# Design review: a minibinder for a head-tail adaptor protein

The surface that the binder covered on this head-tail adaptor protein comprised a short helix, the strands beside it and a few neighbouring loops. It offered exposed backbone at the start of the helix, a nonpolar patch around its far end, and a mixture of charged, aliphatic and aromatic side chains along the strands.

Target sequence: MWSDVLYLLEEIESLDELNRPHYSYKETKVYANKISVKRSEFYQAQAAGFKPEKSFEIRTIEFDEDKHTKVKYKDVTYKILRSYEVNSEITEIVLTGLNNNHEQQ

Starting binder, with 63 residues and three helices: QEEFDASYEEMERIFARNPARDLRRELRNLRRMGASPEELARVTRVFFAMYRQYLRRKRRRQQ

In silico complex, binder last:
Amino acid sequence: MWSDVLYLLEEIESLDELNRPHYSYKETKVYANKISVKRSEFYQAQAAGFKPEKSFEIRTIEFDEDKHTKVKYKDVTYKILRSYEVNSEITEIVLTGLNNNHEQQ
Amino acid sequence: QEEFDASYEEMERIFARNPARDLRRELRNLRRMGASPEELARVTRVFFAMYRQYLRRKRRRQQ
């Protein structure tokens, strides 16, 4: 049941009068299914020092892997570690926390 | 030799299409997220170890 809400975050760059970049996020609300993190994701992510924390199914047409780099879920922001287009309708995404890169404090 | 506790269906999802391209995309993303060259090398080794296990399972299922 598509009962979870996520906000897909796209970083938007704009330049001021001095050509200095400023960044903001465009949020897109999507409905999702929470799913278990697959075992295969754990092995690959752990080798790189990331911990996969959550995984979701979302609609493929709503996702652009070149634009959406983060997700907000229940007011917590996550990085998108990986995405898989399962078919033309369903894409799986794997999320990791912002502060657990390389598992350092 | 190495054995990963992942289903054949999981591995087929990863490896049945274009594993070389998918690995390159993964490594690019991990570098942007701060992975070191050593970590990227480990990811590559794990990826191919899982790929070899997938190929062994696939061959067995076709017998």
């Amino acid at each position: 049941m598509w009962s979870d809400v996520l906000y897909l975050l796209e970083e938007i760059e704009s330049l001021d009068e001095l050509n200095r970049p400023h960044y903001s996020y465009k949020e897109t609300k999507v409905y999702a299914n929470k799913i278990s993190v697959k075992r295969s994701e754990f092995y690959q992510a752990q080798a790189a020092g990331f911990k996969p924390e959550k995984s979701f199914e979302i609609r493929t047409i709503e996702f652009d892997e070149d634009k959406h780099t983060k997700v907000k879920y229940k007011d917590v922001t996550y990085k998108i570690l990986r995405s898989y287009e399962v078919n033309s309708e369903i894409t799986e995404i794997v999320l990791t926390g912002l502060n657990n890169n390389h598992e350092q404090q | 030799q190495e054995e990963f506790d992942a289903s054949y269906e999981e591995m087929e999802r990863i490896f049945a299409r274009n594993p070389a391209r998918d690995l390159r995309r993964e490594l690019r993303n991990l570098r942007r997220m701060g992975a070191s060259p050593e970590e990227l090398a480990r990811v590559t080794r794990v990826f191919f170890a899982m790929y070899r296990q997938y190929l062994r399972r696939k061959r067995r299922r076709q017998q």

All structures and effects on binding described here were computed, and none was measured in an experiment. Each round made one mutation in the binder and compared the variant with the baseline, the best design up to that point.

## The target's strands and their neighbours

In round 1, Glu26→Asn probably left the binder holding the target far more tightly. On binder helix 2, glutamate had formed a salt bridge with target Arg82, whereas the shorter, neutral asparagine hydrogen-bonded to target Gln44. Binder Arg13 and Arg17 also gained hydrogen bonds to target Tyr84, and Arg17 to the backbone of target Val86, so the benefit may have come partly from better seating of helix 1. Asn26 was carried forward.

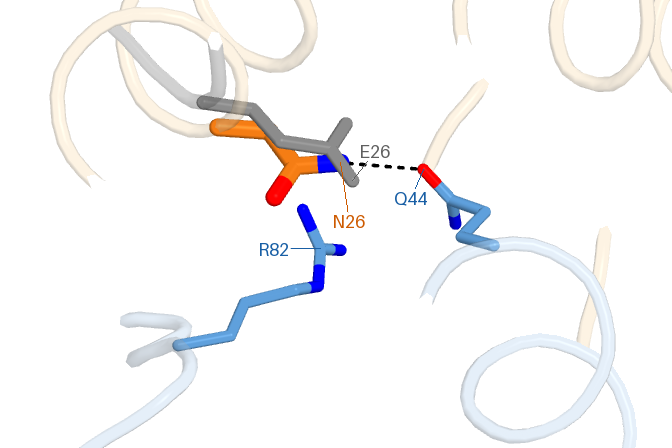
Glu26→Asn beside target Gln44 and Arg82, with the old side chain in gray, the new one in orange and target residues in blue. Dashes in these pictures mark polar contacts in a single prediction; the text goes by what most predictions agree on, which may be fewer bonds.

With Arg13→Phe in round 2, the design likely ranked below the baseline as a binder. The ring, on helix 1, lay against target Lys38, Tyr84, Val86 and Glu92, but could not replace arginine's salt bridge to Glu92. Hydrogen bonds from binder Arg17 to target Tyr84 and from binder Arg25 to the target's Ser83 backbone also disappeared. These losses apparently outweighed the removal of a positive charge near Lys38.

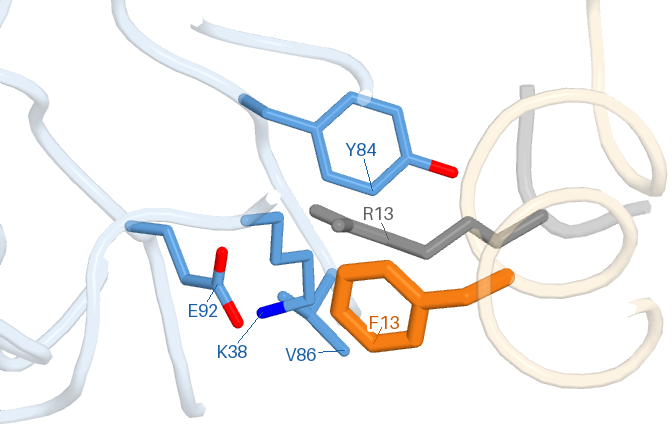
Arg13→Phe among target Lys38, Tyr84, Val86 and Glu92.

Round 3 looked at Arg25→Lys, and the predicted call was no real change in binding. Lysine on helix 2 preserved the salt bridge to target Glu65 and the hydrogen bonds to target Ser83, suggesting that either basic side chain could serve. The baseline kept arginine.

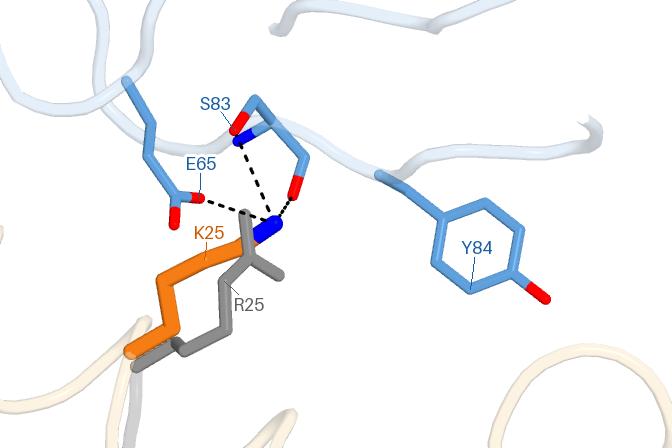
Arg25→Lys with target Glu65, Ser83 and Tyr84.

## Around the start of the target helix

Once Glu10→Asn was in the sequence in round 4, predicted affinity was far lower. Glutamate on binder helix 1 had hydrogen-bonded to the backbone of target Arg39 and Ser40 as well as to the serine side chain. Asparagine lost the backbone bonds, while binder Phe4 left target Tyr43 and binder Asp5 lost its salt bridge to Arg39. A helix's first turn exposes backbone NH groups, which plausibly suited a carboxylate better than a neutral amide.

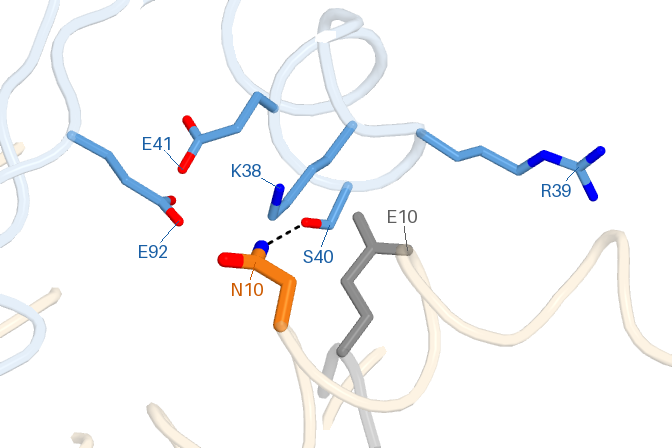
Glu10→Asn near target Lys38, Arg39, Ser40 and Glu41.

The round 5 mutant, Glu10→Lys, was classified by prediction as affinity-reducing. Lysine gave up the hydrogen bonds to target Arg39 and Ser40 and formed salt bridges with target Glu41 and Glu92, close to the like charge of target Arg82. Binder Phe4 and Asp5 again lost contacts. The new ion pairs seemed to compensate only in part.

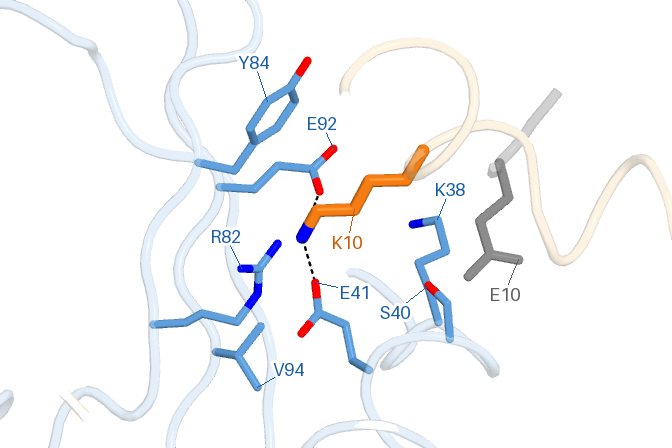
Glu10→Lys with target Ser40, Glu41, Arg82, Tyr84 and Glu92.

Of the baseline and the Arg13→Tyr variant in round 6, the better predicted binder was the baseline. Tyrosine touched the same target residues as phenylalanine had and added a hydrogen bond to target Glu92, yet the same contacts were lost elsewhere. A neutral hydroxyl was apparently no substitute for arginine's charge.

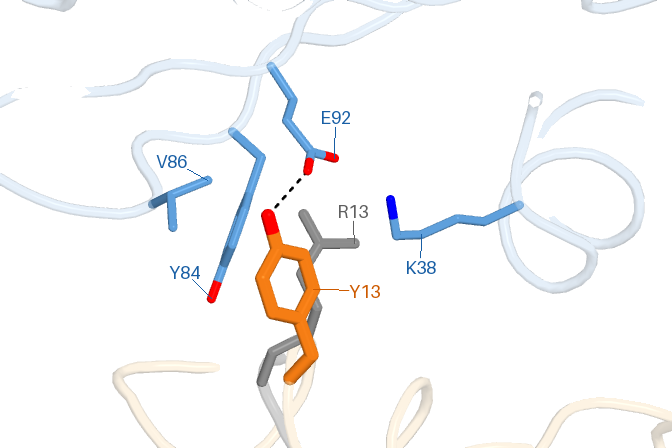
Arg13→Tyr among target Lys38, Tyr84, Val86 and Glu92.

## The nonpolar patch and the adjoining strands

In round 7, Met33→Leu probably tightened binding. At the end of helix 2, both side chains nestled against target Phe50, Lys79 and Leu81. Elsewhere, binder Asp5 gained a backbone hydrogen bond to target Arg39, and binder Glu39 lost its packing against target His102. The local contacts did not explain the gain, although a shorter, less flexible side chain may have settled more easily into the patch. Leu33 joined Asn26 in the baseline.

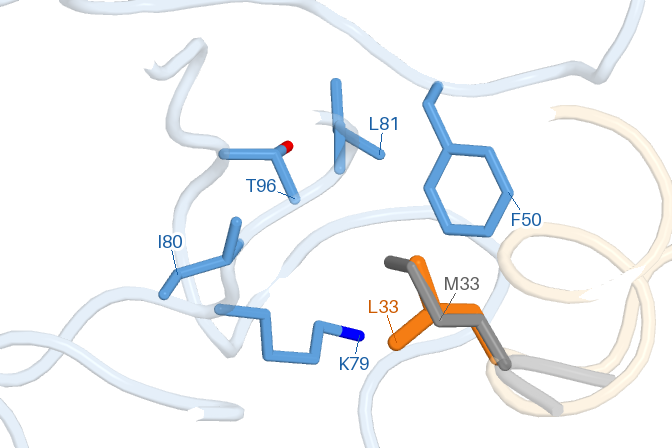
Met33→Leu beside target Phe50, Lys79, Ile80 and Leu81.

With Arg13→Phe tried on this new baseline in round 8, the variant was likely the weaker binder. The ring rested on target Tyr84 and Val86, without arginine's contact with target Lys38 or its salt bridge to target Glu92. No other binder residue lost a contact this time, which strengthened the inference that arginine's own interactions mattered.

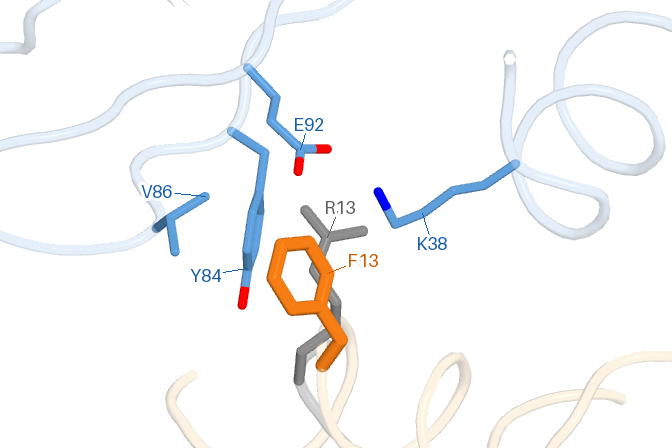
Arg13→Phe with target Lys38, Tyr84, Val86 and Glu92.

Round 9 examined Gly34→Ala, for which the prediction was greatly reduced binding. Glycine, in the loop between binder helices 2 and 3, had made a backbone hydrogen bond to target His102. The variant could not be placed reliably on the target, so its contacts remained unknown. The turn may have needed a backbone shape that favors glycine, or lacked room for a methyl group.

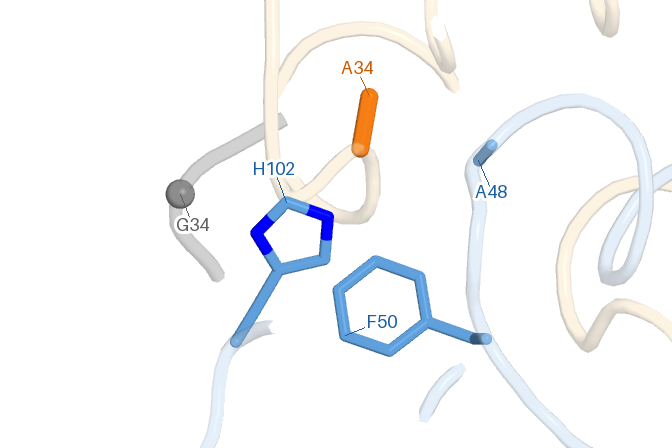
Gly34→Ala, with the variant laid onto the earlier design's pose, near target Ala48, Phe50 and His102.

Once Asn26→Gln was introduced in round 10, expected affinity fell. Longer by a methylene, the side chain lost the hydrogen bond to target Gln44 and leaned on target Arg82, as the original glutamate had. New hydrogen bonds from binder Asn29 to the backbone of target Ile80 and Leu81 did not make up the difference. Length therefore seemed important at position 26, beyond simply being uncharged.

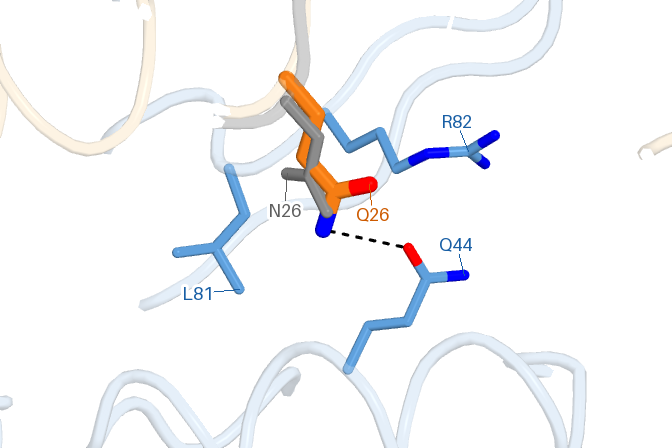
Asn26→Gln beside target Gln44, Leu81 and Arg82.

## The two ends of the target helix and the nearby strand

Glu10→Pro, the round 11 mutant, was computed to be strongly affinity-reducing. Proline still touched target Lys38 but offered no hydrogen bonds to target Arg39 or Ser40, and binder Asp5 lost its backbone bonds to target Arg39 and Tyr43. Proline may also have strained helix 1, though it shared the loss of the target backbone bonds with asparagine and lysine.

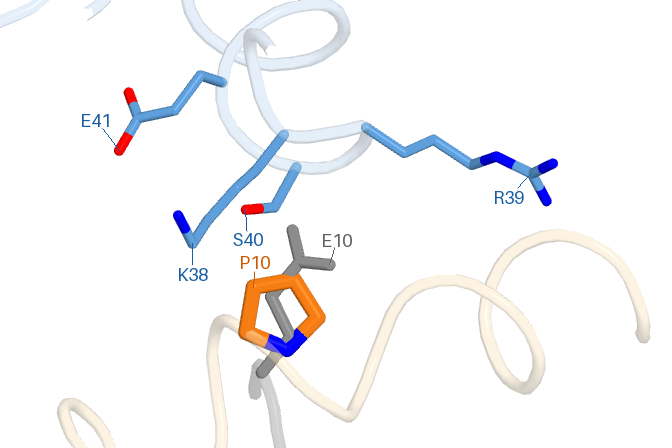
Glu10→Pro near target Lys38, Arg39, Ser40 and Glu41.

Between the baseline and the Asn29→Glu variant of round 12, the baseline was by far the better predicted binder. Asparagine on helix 2 had only grazed target Leu81, and glutamate found no lasting partner. The binder shifted, losing the hydrogen bond from its Arg25 to target Ser83 and the contact of its Met50 with target Tyr43. An unpaired charge beside nonpolar surface was one possible cause.

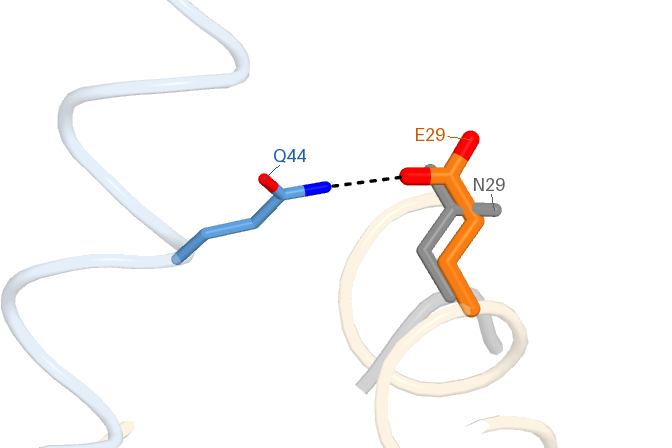
Asn29→Glu, with the old binder laid onto the new pose, near target Gln44.

In round 13, Leu33→Asn probably left binding about as tight as before. Asparagine kept the contacts with target Phe50, Lys79 and Leu81 and added a hydrogen bond to the backbone of target Ile80, while binder Arg25 lost one to target Ser83. Leucine and asparagine have similar branched shapes, so fit may have counted for more than hydrophobicity here. Leu33 stayed.

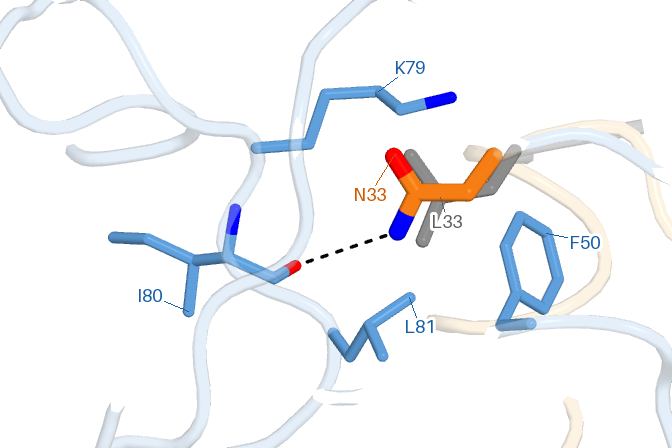
Leu33→Asn beside target Phe50, Lys79, Ile80 and Leu81.

With Arg42→His in round 14, the design likely ranked alongside the baseline as a binder. On helix 3, either residue lay against target Ala47 and hydrogen-bonded to its backbone. A hydrogen-bond donor seemed sufficient without arginine's full length, and the mutation was not adopted.

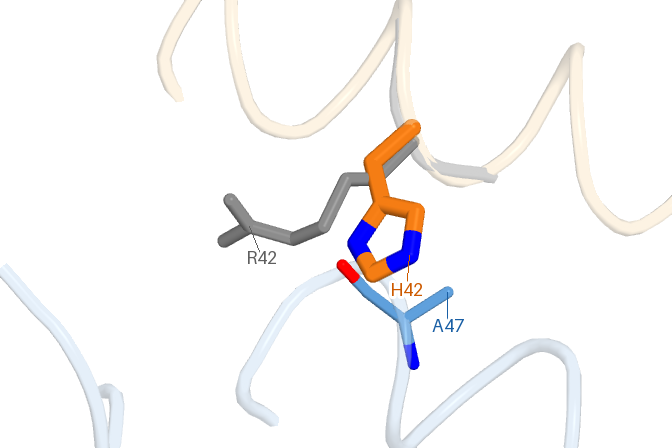
Arg42→His next to target Ala47.

## The faces of the target helix and strands

Round 15 turned to Met50→Glu, and the predicted call was much weaker binding. Methionine on helix 3 had stretched across target Ser40, Tyr43 and Gln44, whereas glutamate scarcely reached Tyr43. Binder Phe4 and Asp5 lost contacts with the same target helix. A carboxylate is costly to remove from water, which may explain why it could not take methionine's place.

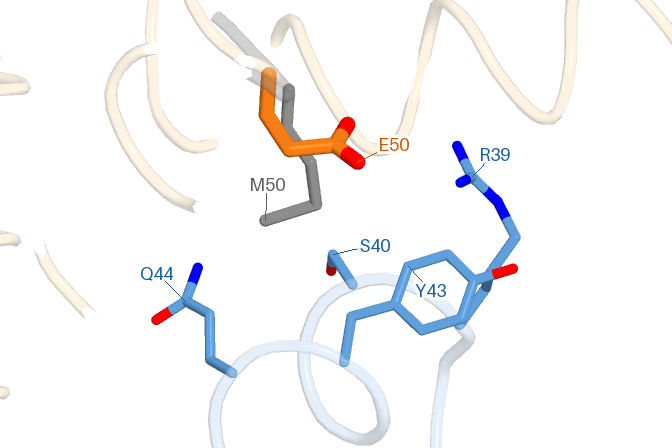
Met50→Glu with target Arg39, Ser40, Tyr43 and Gln44.

Once Asp22→Arg was in place in round 16, modelled affinity dropped steeply. Aspartate on helix 2 had paired with target Arg82, but arginine merely lay against target Tyr84. Binder Arg13, Arg17 and Arg25 also lost contacts, although binder Asn26 and Asn29 gained some. Reversing the charge opposite Arg82 was the most plausible source of the disturbance.

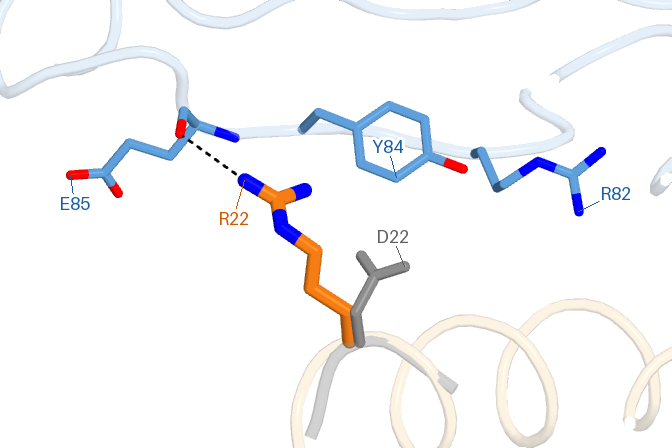
Asp22→Arg near target Arg82, Tyr84 and Glu85.

The round 17 mutant, Val43→Ile, was classed as sharply lowering predicted affinity. Both side chains sat on helix 3 against target Ala47 and Ala48, and nothing changed elsewhere, so the contacts left the result unexplained. Alanines allow helices to approach closely, and there may have been no space for an extra carbon.

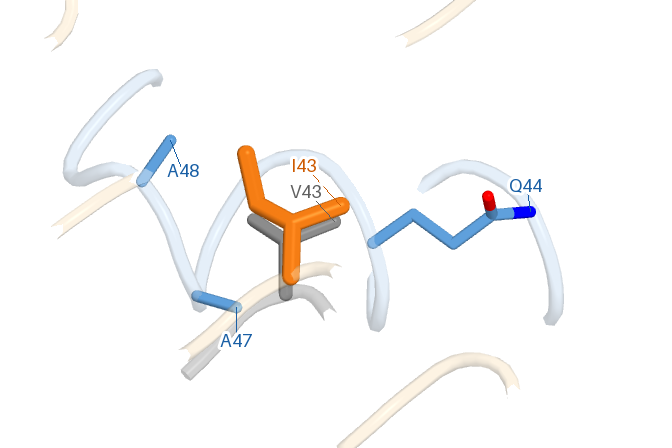
Val43→Ile beside target Gln44, Ala47 and Ala48.

## The polar edges of the site

Of the baseline and the Arg28→Asn variant in round 18, neither was predicted to be clearly the better binder. Arginine on helix 2 had formed salt bridges with target Glu65 and Asp66, while asparagine made no persistent contact. Those ion pairs may have been exposed enough to water to contribute little. Arg28 was retained.

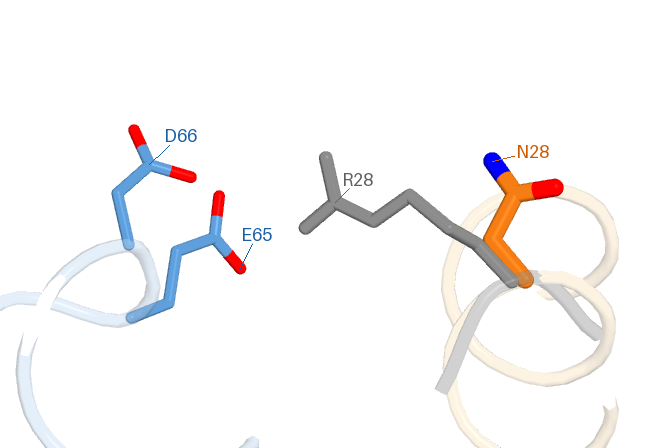
Arg28→Asn with target Glu65 and Asp66.

In round 19, Glu10→Asp probably made the binder hold the target more tightly. Aspartate preserved the hydrogen bonds to the backbone of target Arg39 and Ser40 and to the serine side chain. Binder Arg13 also gained a hydrogen bond to target Ser40 and a salt bridge with target Glu41. The shorter acid may have drawn helix 1 closer while still capping the target helix. Asp10 entered the baseline.

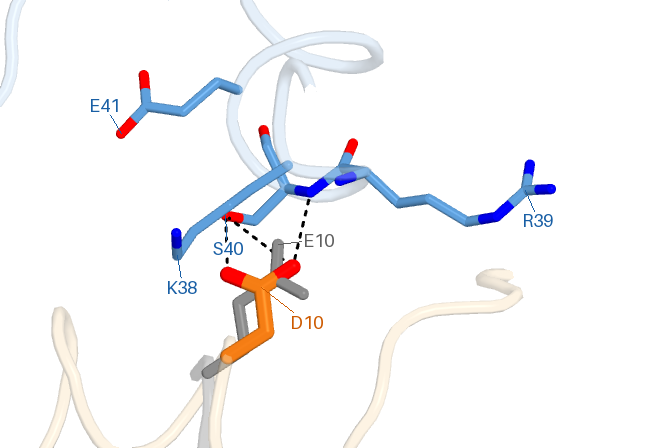
Glu10→Asp near target Lys38, Arg39, Ser40 and Glu41.

## The interface as a whole

The best design overall was Glu10→Asp/Glu26→Asn/Met33→Leu. It was predicted to bind far better than the starting design, and its interface was modelled with confidence.

Final binder sequence: QEEFDASYEDMERIFARNPARDLRRNLRNLRRLGASPEELARVTRVFFAMYRQYLRRKRRRQQ

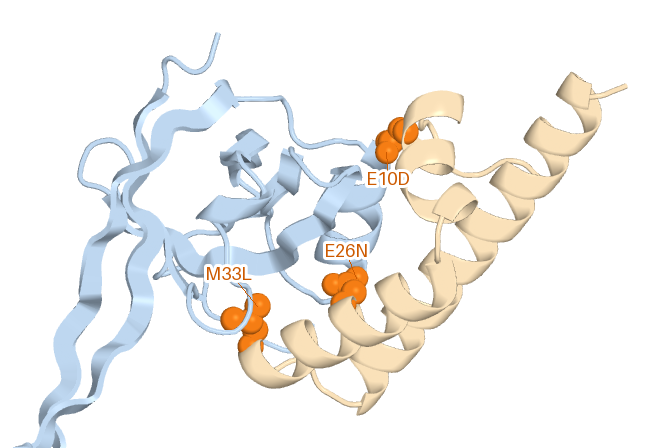
The whole final complex, with the target in pale blue, the binder in pale orange and the side chains of Glu10→Asp/Glu26→Asn/Met33→Leu as orange spheres.

For the polar part of this target, the predictions favored an acid at binder position 10, preferably aspartate, to meet the backbone of target Arg39 and Ser40. They preferred arginine to an aromatic ring at 13, within reach of target Glu41 and Glu92. On binder helix 2, they favored aspartate at 22 opposite target Arg82 and the short amide of asparagine at 26 for target Gln44.

For close packing, they favored leucine or asparagine at binder position 33 against target Phe50 and Leu81, valine at 43 against target Ala47 and Ala48, and methionine at 50 along the target helix, with glycine kept in the turn at 34. Binder positions 25, 28 and 42 tolerated lysine, asparagine and histidine, respectively. The predictions argued against removing the acid at 10, reversing the charge at 22, lengthening the side chain at 26, placing glutamate at 29 or 50, and adding even a methyl group at 34 or 43.